Reading an antibody interface with a Streptomyces DUF1877 protein

How does an antibody grip a surface that mixes acidic groups, greasy side chains and exposed backbone? Covering a nonpolar patch releases water favorably, but burying a polar group costs energy unless a partner replaces the water. That is the problem posed by this site, a group of helices, strands and loops on a DUF1877 domain-containing protein from Streptomyces sp.

The target sequence: MSVALYLRRFKADDLPTSAEAAIEALPDACPPDRRRAEEESRVLMNLGEQWNLVLAALAGADDSPDTLGYQAVLGGDLLGETGTEIVTYLSVEGVQRTAASMSSAEGGGQAWVARHLDAVVEAFGADVDADFQRWLATRVDDLVEFYTAAAAAGDVVAKMVCS

The starting antibody Fv: VH: QVQLQQSGAELVKPGASVKLSCKASGYRFGSFFMNWVRQRPEQGLEWIGWILPYYGKTQYNEKFKGKATLTTDTSSSTAYMQLSRLTSEDSAVYFCARSAGTGVLDYWGQGTLVTVSA VL: DIVMTQSPATLSVTPGDRVSLSCRASQSIDNELHWYQQKSHESPRLLIKYASMRMSGIPSRFSGSGSGSDFTLSINSVEPEDVGVYYCQNTYAAPTTFGAGTKLELK

In silico complex, binder last:
């Protein structure tokens, strides 16, 4: 029983009007080949079960809902929910602000992880060695690339918490 | 320095309701799931459900649907569990416990004893 | 629901003993098995997650092994402070479920 997080780009005019419609566009409802193609084209970002670590790297100890970590990972406007899923989205402007904020740290994901390492260690609860930190930094870098591509295209981003 | 501080023991009559609280400190309350676990003598540990405070989204063990209601107050970093229509079978220690969304319970409150007695 | 079976129910030991506690799942749960310690009058404490990952601050005498449906918690030299009840937990499927516990006590 794990809660996974997915992000998907939509053109602003194509944003689904319900959680159910948004969920049908996500990897749990599609074959692995489609998922891989959408991830390679930066249409889909899969944070999996480690989304709270990515949030920790971006937010540190800050619990304010308007911080970068929350906006990049959990925040946004409610699109809808089902029994086991909740879907939010960022507007075109929200995506552009988020992309700009994520890119502000020189050194990318490694800089974010180093800056907020105490929060990452607290969220993980076990030893965080150099290999783990590099892995997490890569996940942050992938998310930066995802948001950068979405912002450049003028897209909205849907976020789904799935159990 | 993650801390989960639970409310005090409850002595209640059958048919009543109680509302238990769990005040969190030392971490980002909104982004971690708050879980509730029942421990009855002879029965071990039973997961009741969880809530993600940022959204207020809940999931329940089917066994506890209609018995337990989970809520939060993010301004006070406090999670609540209301237990309704109590019977003697509900007499137990109730724990709150944090998870990162995997069901792994990394920090626990001290427990609240609920005694249901005629 | 996945049933977690722990054995033995009670284990009487002398300080310095090497001990093993068993946990078996009613189906494969991959590595989604976690171990907790509960001392008398305390809340449970997470020792090991994902079968073998020891939590920060847990003494190195504790180790976990296994995968699939058969798991073991080992204490390579028991200390008096290790007295308590040990629970395993499955998080592979909802609802998460616990074993009935193994009570570790001194002779």
């Amino acid at each position: 029983m794990s809660v996974a997080l997915y992000l998907r780009r939509f053109k602003a005019d194509d944003l689904p009007t319900s959680a159910e419609a948004a969920i049908e566009a996500l990897p749990d409802a599609c074959p692995p080949d489609r998922r891989r193609a959408e991830e390679e084209s930066r249409v889909l970002m899969n944070l999996g079960e480690q989304w709270n670590l990515v949030l920790a790297a971006l937010a540190g100890a800050d619990d304010s809902p308007d911080t970068l970590g929350y906006q990049a990972v959990l925040g946004g406007d409610l699109l809808g929910e089902t029994g086991t899923e909740i879907v939010t989205y960022l507007s075109v402007e929200g995506v552009q602000r988020t992309a700009a904020s994520m890119s502000s740290a020189e050194g990318g994901g490694q800089a974010w992880v180093a800056r907020h390492l105490d929060a990452v260690v607290e969220a993980f609860g076990a030893d965080v060695d150099a290999d783990f930190q590099r892995w997490l930094a890569t996940r942050v870098d992938d998310l930066v690339e995802f948001y950068t591509a979405a912002a450049a295209a003028g897209d909205v981003v849907a976020k789904m918490v799935c159990s | 320095q993650v801390q989960l501080q639970q409310s005090g023991a409850e002595l209640v009559k059958p048919g009543a309701s109680v509302k238990l609280s769990c005040k969190a400190s030392g971490y980002r309350f909104g982004s971690f799931f708050m879980n509730w676990v029942r421990q009855r003598p002879e029965q071990g540990l039973e997961w009741i459900g969880w809530i993600l405070p940022y959204y207020g989204k809940t999931q329940y063990n089917e066994k506890f649907k209609g018995k337990a209601t989970l809520t939060t107050d993010t301004s006070s970093s406090t999670a609540y569990m209301q237990l309704s229509r109590l019977t003697s079978e509900d007499s137990a220690v109730y724990f709150c416990a944090r998870s990162a969304g995997t069901g792994v319970l990394d920090y626990w409150g001290q427990g609240t004893l609920v005694t249901v007695s005629a | 629901d996945i049933v977690m079976t722990q054995s033995p129910a009670t284990l009487s030991v002398t300080p310095g003993d090497r001990v093993s506690l068993s946990c078996r799942a009613s189906q494969s749960i991959d590595n989604e098995l976690h171990w907790y310690q509960q001392k008398s009058h305390e809340s449970p404490r997470l020792l090991i997650k994902y079968a073998s990952m020891r939590m920060s601050g847990i003494p190195s005498r504790f180790s976990g092994s296994g995968s699939g449906s058969d798991f073991t918690l080992s204490i390579n030299s028991v200390e008096p402070e290790d007295v308590g009840v040990y629970y395993c937990q499955n998080t592979y499927a909802a609802p998460t479920t616990f074993g009935a516990g193994t009570k570790l006590e001194l002779k």

Residues are numbered sequentially along each chain, not by an antibody numbering scheme. Every structure and every change in binding here is computed, and none is measured. Each trial makes a swap in the current lead, initially the starting design, and is judged against it.

Q: Should we expect heavy-chain Lys57Phe to leave binding intact, or change it?

A: Change it, and the prediction is much for the worse. In CDR-H2, Lys57 forms a salt bridge with target Glu81 and hydrogen bonds to the backbone of target Thr82 and Gly83. Phenylalanine rests against target Thr84, Glu85 and Ile86 instead. A ring offers neither charge nor a hydrogen-bond donor, so its packing probably cannot repay the loss.

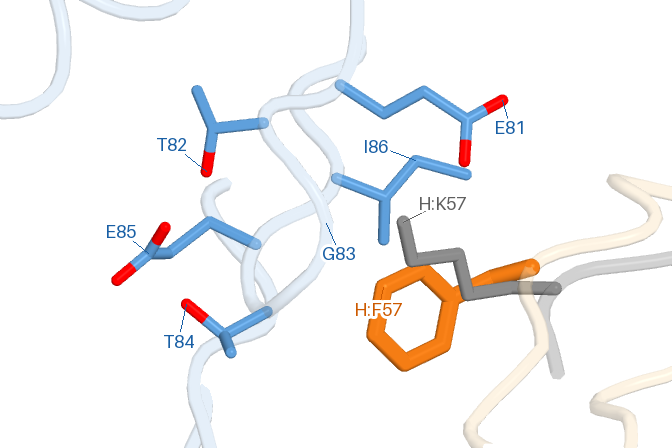
Heavy-chain Lys57Phe beside target Glu81 through Ile86, with the old side chain gray, the new one orange and the target's residues blue. In every panel, a dashed line is a polar contact in that particular model; the text goes by what most predictions agree on, which may be fewer bonds.

Q: Can we order light-chain Pro95Ile without worrying about losing binding?

A: No, predicted binding drops. Pro95 in CDR-L3 only grazes target Met1, and isoleucine finds no lasting contact. Some contacts appear elsewhere, but light-chain Tyr92 loses its backbone hydrogen bond with target Met1. Proline's rigidity may be shaping the loop for its neighbors.

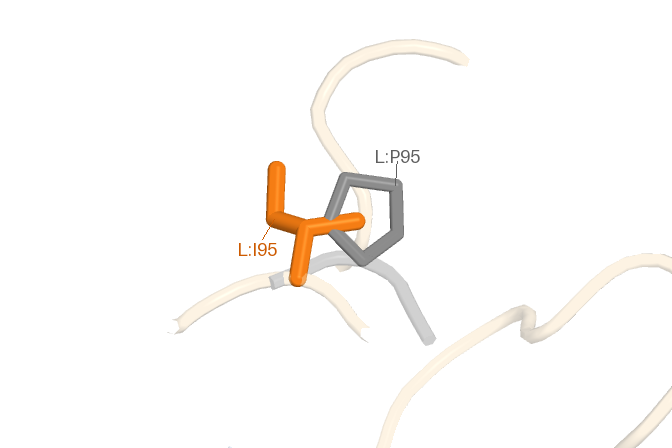
Light-chain Pro95Ile, with no target residue close enough to be drawn.

Q: Does heavy-chain Gly103Asn make this a weaker binder?

A: Yes, weaker by prediction. Gly103 in CDR-H3 is hardly in contact with target Met1. Asparagine packs against that methionine, while heavy-chain Trp50 lets go of it. The contacts do not settle the cause, though an amide with no hydrogen-bond partner on the target may be a poor neighbor for a greasy side chain.

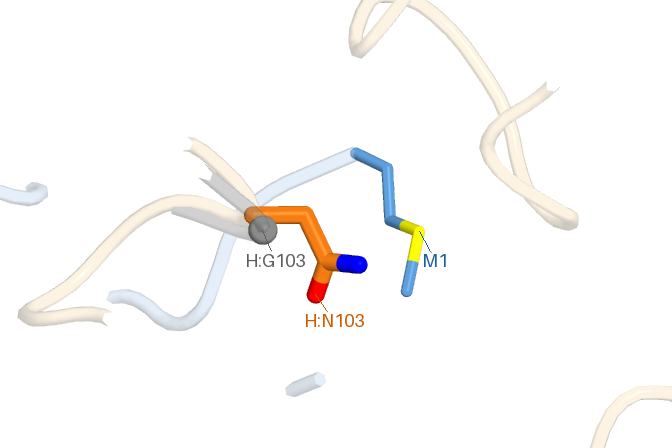
Heavy-chain Gly103Asn near target Met1.

Q: Will heavy-chain Tyr54Arg preserve binding, or shift it?

A: The predicted shift is a large one, for the worse. Tyr54 in CDR-H2 lies against target Pro65, Tyr70, Leu74 and Gly75. With arginine, the model cannot settle on a reliable pose, so its contacts are unknown. Plausibly this largely nonpolar patch resists a charged group.

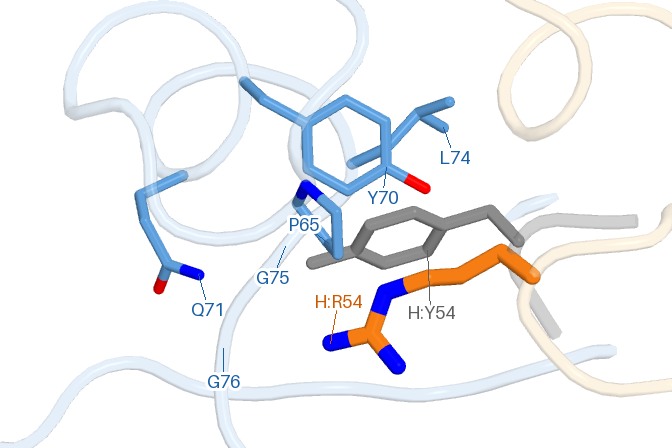
Heavy-chain Tyr54Arg near target Pro65, Tyr70, Leu74 and Gly75.

Q: Is light-chain Ala94Tyr safe to order?

A: Yes, binding is predicted to improve. Ala94 in CDR-L3 already packs against target Met1. Tyrosine keeps that contact and adds a hydrogen bond to the methionine's backbone, so a large ring with a polar tip seems to make better use of the space. Elsewhere, heavy-chain Trp50 trades target Met1 for Ser163. The swap joins the current lead.

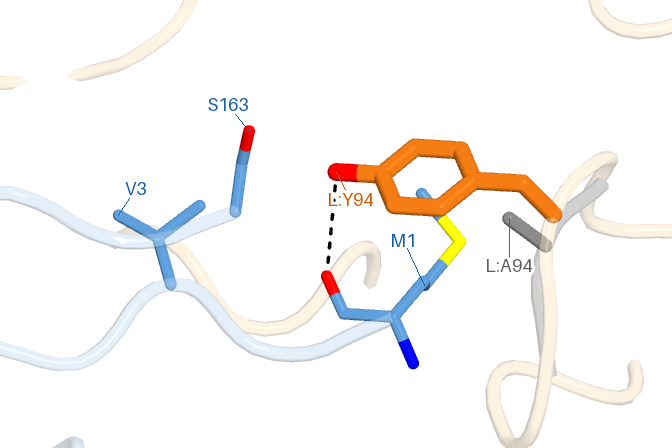
Light-chain Ala94Tyr near target Met1, Val3 and Ser163.

Q: Might light-chain Glu32Arg weaken binding?

A: Not weaker; the prediction is stronger, in fact. Glu32 in CDR-L1 merely brushes target Met1 and Ser2, whereas arginine forms a salt bridge with target Glu49. Reversing the charge beside an acidic residue is the likely source of the gain, although several heavy-chain hydrogen bonds also rearrange. The current lead now carries light-chain Ala94Tyr + Glu32Arg.

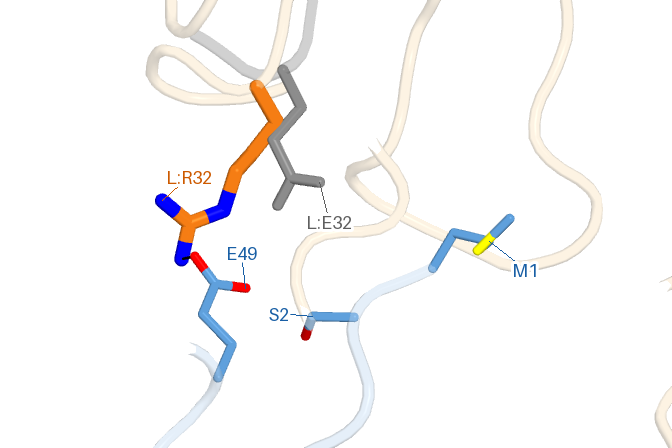
Light-chain Glu32Arg near target Met1, Ser2 and Glu49.

Q: Should we expect heavy-chain Arg98Pro to change binding?

A: Yes, computed binding becomes far worse. At the base of CDR-H3, Arg98 holds target Glu122 by a salt bridge and a hydrogen bond to its backbone. Proline keeps no stable contact, and heavy-chain Val2 also leaves that glutamate. The missing charge pair could explain this, but proline might distort the loop as well.

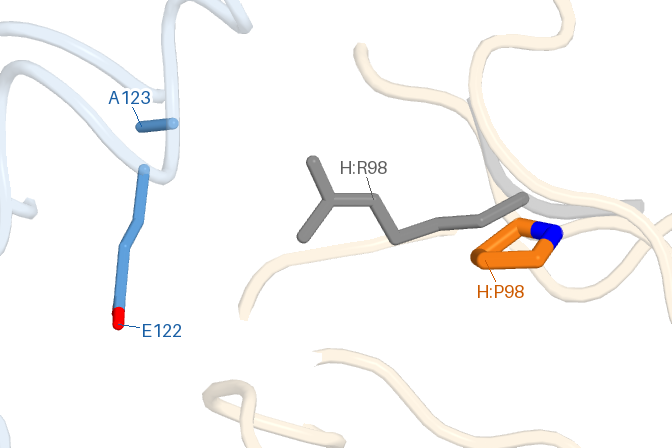
Heavy-chain Arg98Pro near target Glu122 and Ala123.

Q: Can we order heavy-chain Gly101Asn and count on keeping binding?

A: No, the model expects a drop. Gly101 in CDR-H3 uses its backbone to hydrogen bond with target Val3 and Asn52. Asparagine packs against target Ser2, Val3 and Trp51 and bonds to the backbone of target Val3 and Glu49, but glycine's original bonds disappear. In this setting, the new contacts apparently do not make up for the old.

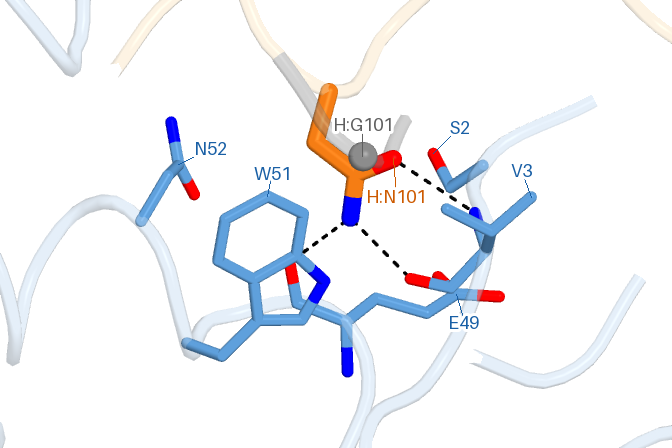
Heavy-chain Gly101Asn near target Ser2, Val3, Glu49, Trp51 and Asn52.

Q: Would heavy-chain Arg98Ile give a weaker binder?

A: Yes, a far weaker one by prediction. Isoleucine loses arginine's salt bridge and hydrogen bond to target Glu122 and puts nothing steady in their place. Since it lacks proline's backbone restriction yet also fares badly, the long, positive side chain is probably what matters here.

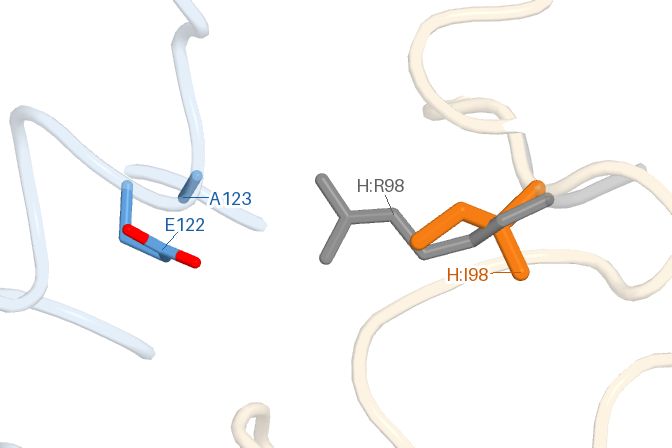
Heavy-chain Arg98Ile near target Glu122 and Ala123.

Q: Does light-chain Tyr92Phe leave binding intact, or alter it?

A: Predicted binding stays about the same. This CDR-L3 residue meets target Met1 through a backbone-to-backbone hydrogen bond, which phenylalanine makes too. The hydroxyl appears dispensable, but with no gain the current lead keeps tyrosine.

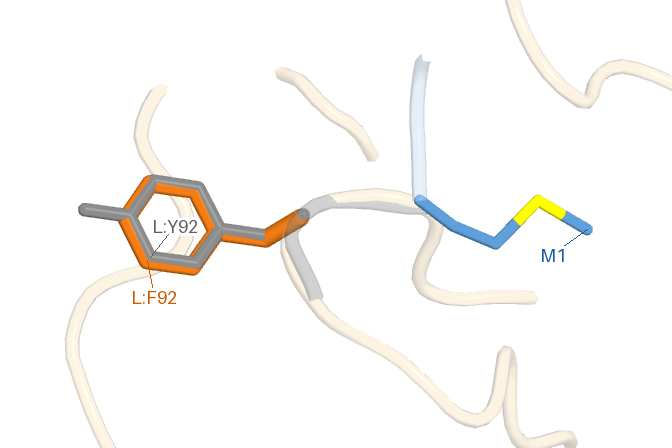
Light-chain Tyr92Phe near target Met1.

Q: Could we order heavy-chain Gly30Asp without risk to binding?

A: No, binding is expected to fall sharply. The backbone of Gly30 in CDR-H1 hydrogen bonds to target Asp63. Aspartate loses that bond and only skims target Tyr70, while heavy-chain Arg28 gives up its packing on target Ala56, Ala61 and Asp62. Repulsion from the target's acidic loop is a reasonable explanation.

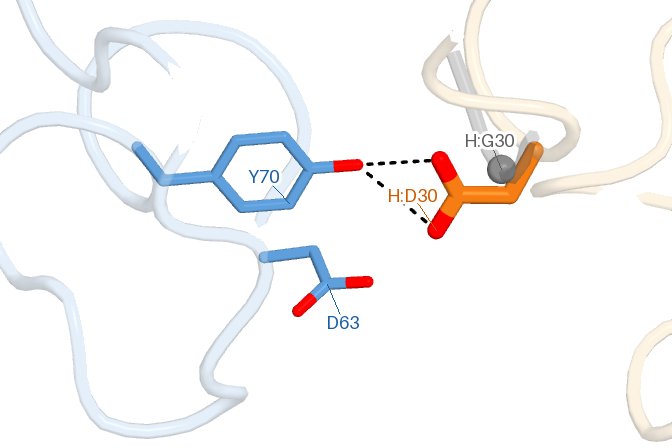
Heavy-chain Gly30Asp near target Asp63 and Tyr70.

Q: Is the antibody any weaker with light-chain Lys49Arg?

A: Yes, the model makes it weaker. Framework residue Lys49 hydrogen bonds to the backbone of target Phe124. Arginine keeps that bond and adds packing, so the local contacts do not explain the result. The cost may lie farther off, where heavy-chain Arg28 and Ser31 lose contacts.

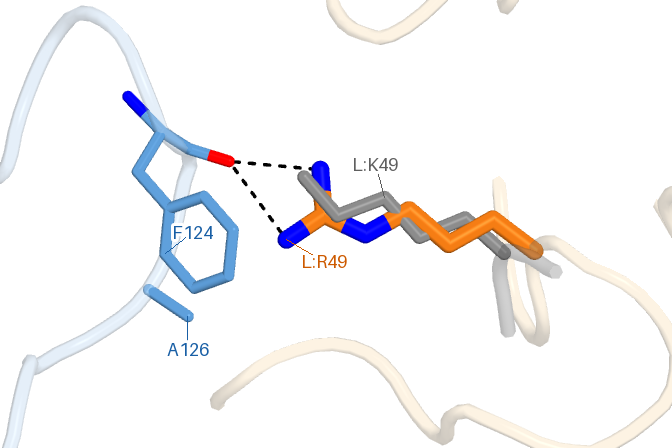
Light-chain Lys49Arg near target Phe124 and Ala126.

Q: Should we expect heavy-chain Gly30Arg to hold binding where it is, or move it?

A: Move it, and by prediction for the better. Arginine retains glycine's backbone hydrogen bond to target Asp63, adds a salt bridge and a bond to that residue's backbone, and packs along target Pro65 and Tyr70. Set beside the aspartate trial, this suggests that the position has room for a side chain and that the sign of its charge matters. The swap enters the current lead.

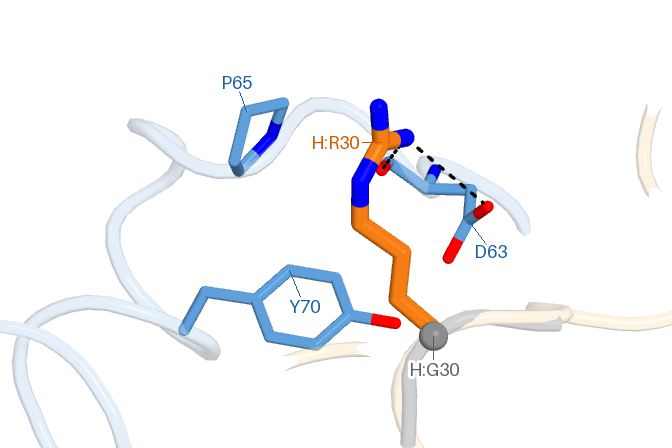
Heavy-chain Gly30Arg near target Asp63, Pro65 and Tyr70.

Q: Can we order light-chain Thr91Ser without fear of losing binding?

A: Yes, computed binding holds roughly steady. Threonine and serine make the same backbone-to-backbone hydrogen bond from CDR-L3 to target Met1, so the extra methyl group seems to contribute little. The current lead retains threonine.

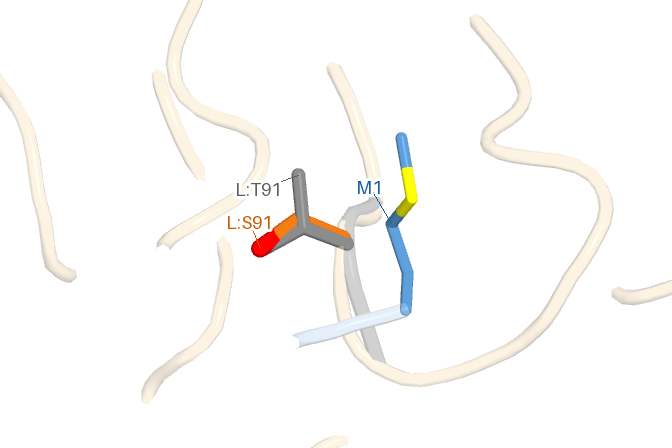
Light-chain Thr91Ser near target Met1.

Q: With Arg30 now in the heavy chain, does heavy-chain Gly101Asn make a weaker binder?

A: Not weaker, just about equivalent in the prediction. This time asparagine preserves glycine's backbone-to-backbone bond with target Val3, though not the bond to target Asn52. It also bonds to the backbone of target Val3 and Glu49 and packs against both and Trp51, while heavy-chain Lys57 loses its salt bridge. The preserved backbone bond may be why the swap costs less than before. Glycine stays.

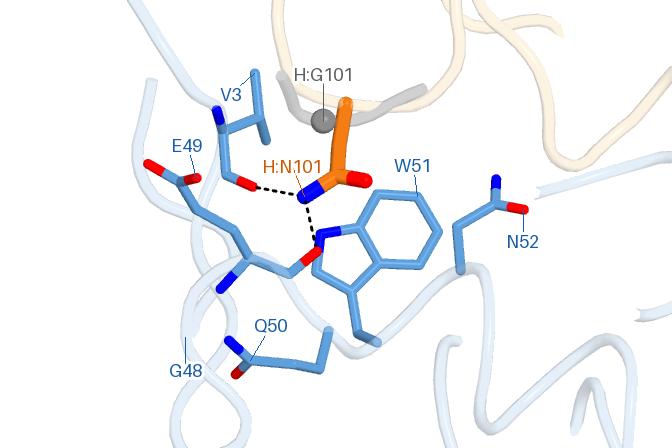
Heavy-chain Gly101Asn near target Val3, Glu49, Trp51 and Asn52.

Q: Will heavy-chain Tyr54Val keep binding as it is, or change it?

A: Keep it about as it is, the model says. Tyr54 now hydrogen bonds to the backbone of target Pro65 as well as covering its patch, while valine scarcely reaches target Pro65, Tyr70 and Leu74. Neighboring heavy-chain Tyr55 gains contact with target Gly75, but the contacts do not fully explain the tolerance. The earlier arginine result may therefore reflect charge or shape more than the lost ring, though the background has changed since. Tyrosine stays.

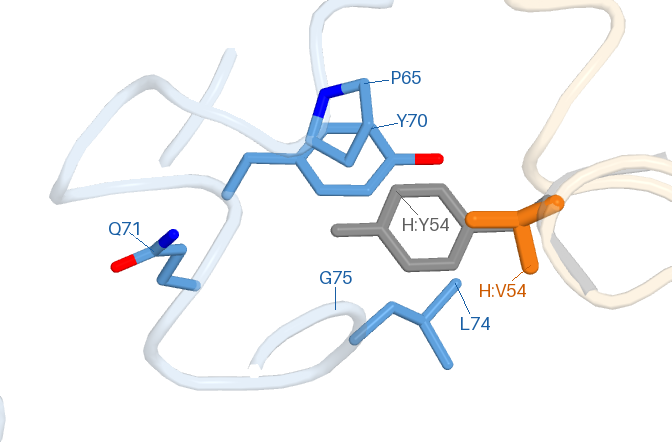
Heavy-chain Tyr54Val near target Pro65, Tyr70, Leu74 and Gly75.

The best design overall carries heavy-chain Gly30Arg and light-chain Glu32Arg + Ala94Tyr. It is predicted to bind far better than the start, with a confidently modelled interface.

The final sequence: VH: QVQLQQSGAELVKPGASVKLSCKASGYRFRSFFMNWVRQRPEQGLEWIGWILPYYGKTQYNEKFKGKATLTTDTSSSTAYMQLSRLTSEDSAVYFCARSAGTGVLDYWGQGTLVTVSA VL: DIVMTQSPATLSVTPGDRVSLSCRASQSIDNRLHWYQQKSHESPRLLIKYASMRMSGIPSRFSGSGSGSDFTLSINSVEPEDVGVYYCQNTYAYPTTFGAGTKLELK

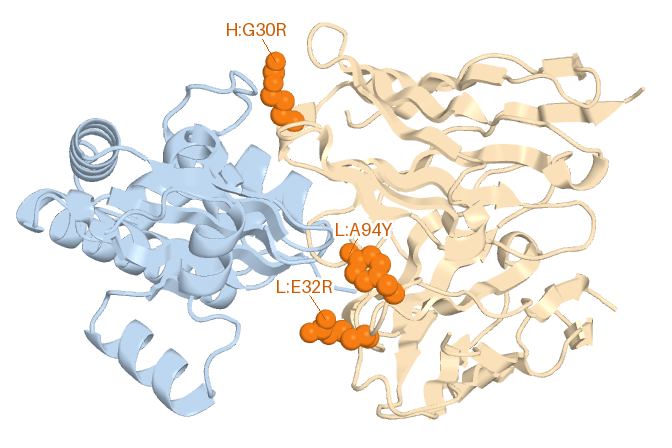
The whole final complex, with the target pale blue, the binder pale orange and the side chains that differ from the start as orange spheres.

So what does this target want? The predictions favor positive side chains that reach its acidic residues: heavy-chain Arg30 for target Asp63, heavy-chain Lys57 for target Glu81, heavy-chain Arg98 for target Glu122, and light-chain Arg32 for target Glu49. Around target Met1 they favor light-chain Tyr94, which packs on that residue and on target Ser163 in the final model, with light-chain Pro95 and heavy-chain Gly103 left alone. Light-chain positions 91 and 92 bond through their backbones and accept the conservative swaps tried. Heavy-chain position 54 tolerates tyrosine or valine, and heavy-chain Gly101 is never bettered by asparagine.

The predictions argue against an acid at heavy-chain position 30 and against nonpolar replacements for heavy-chain Lys57 or Arg98. Nor do they reward arginine everywhere: it does worse at heavy-chain position 54 and light-chain position 49. They favor added positive charge where a target carboxylate is there to meet it.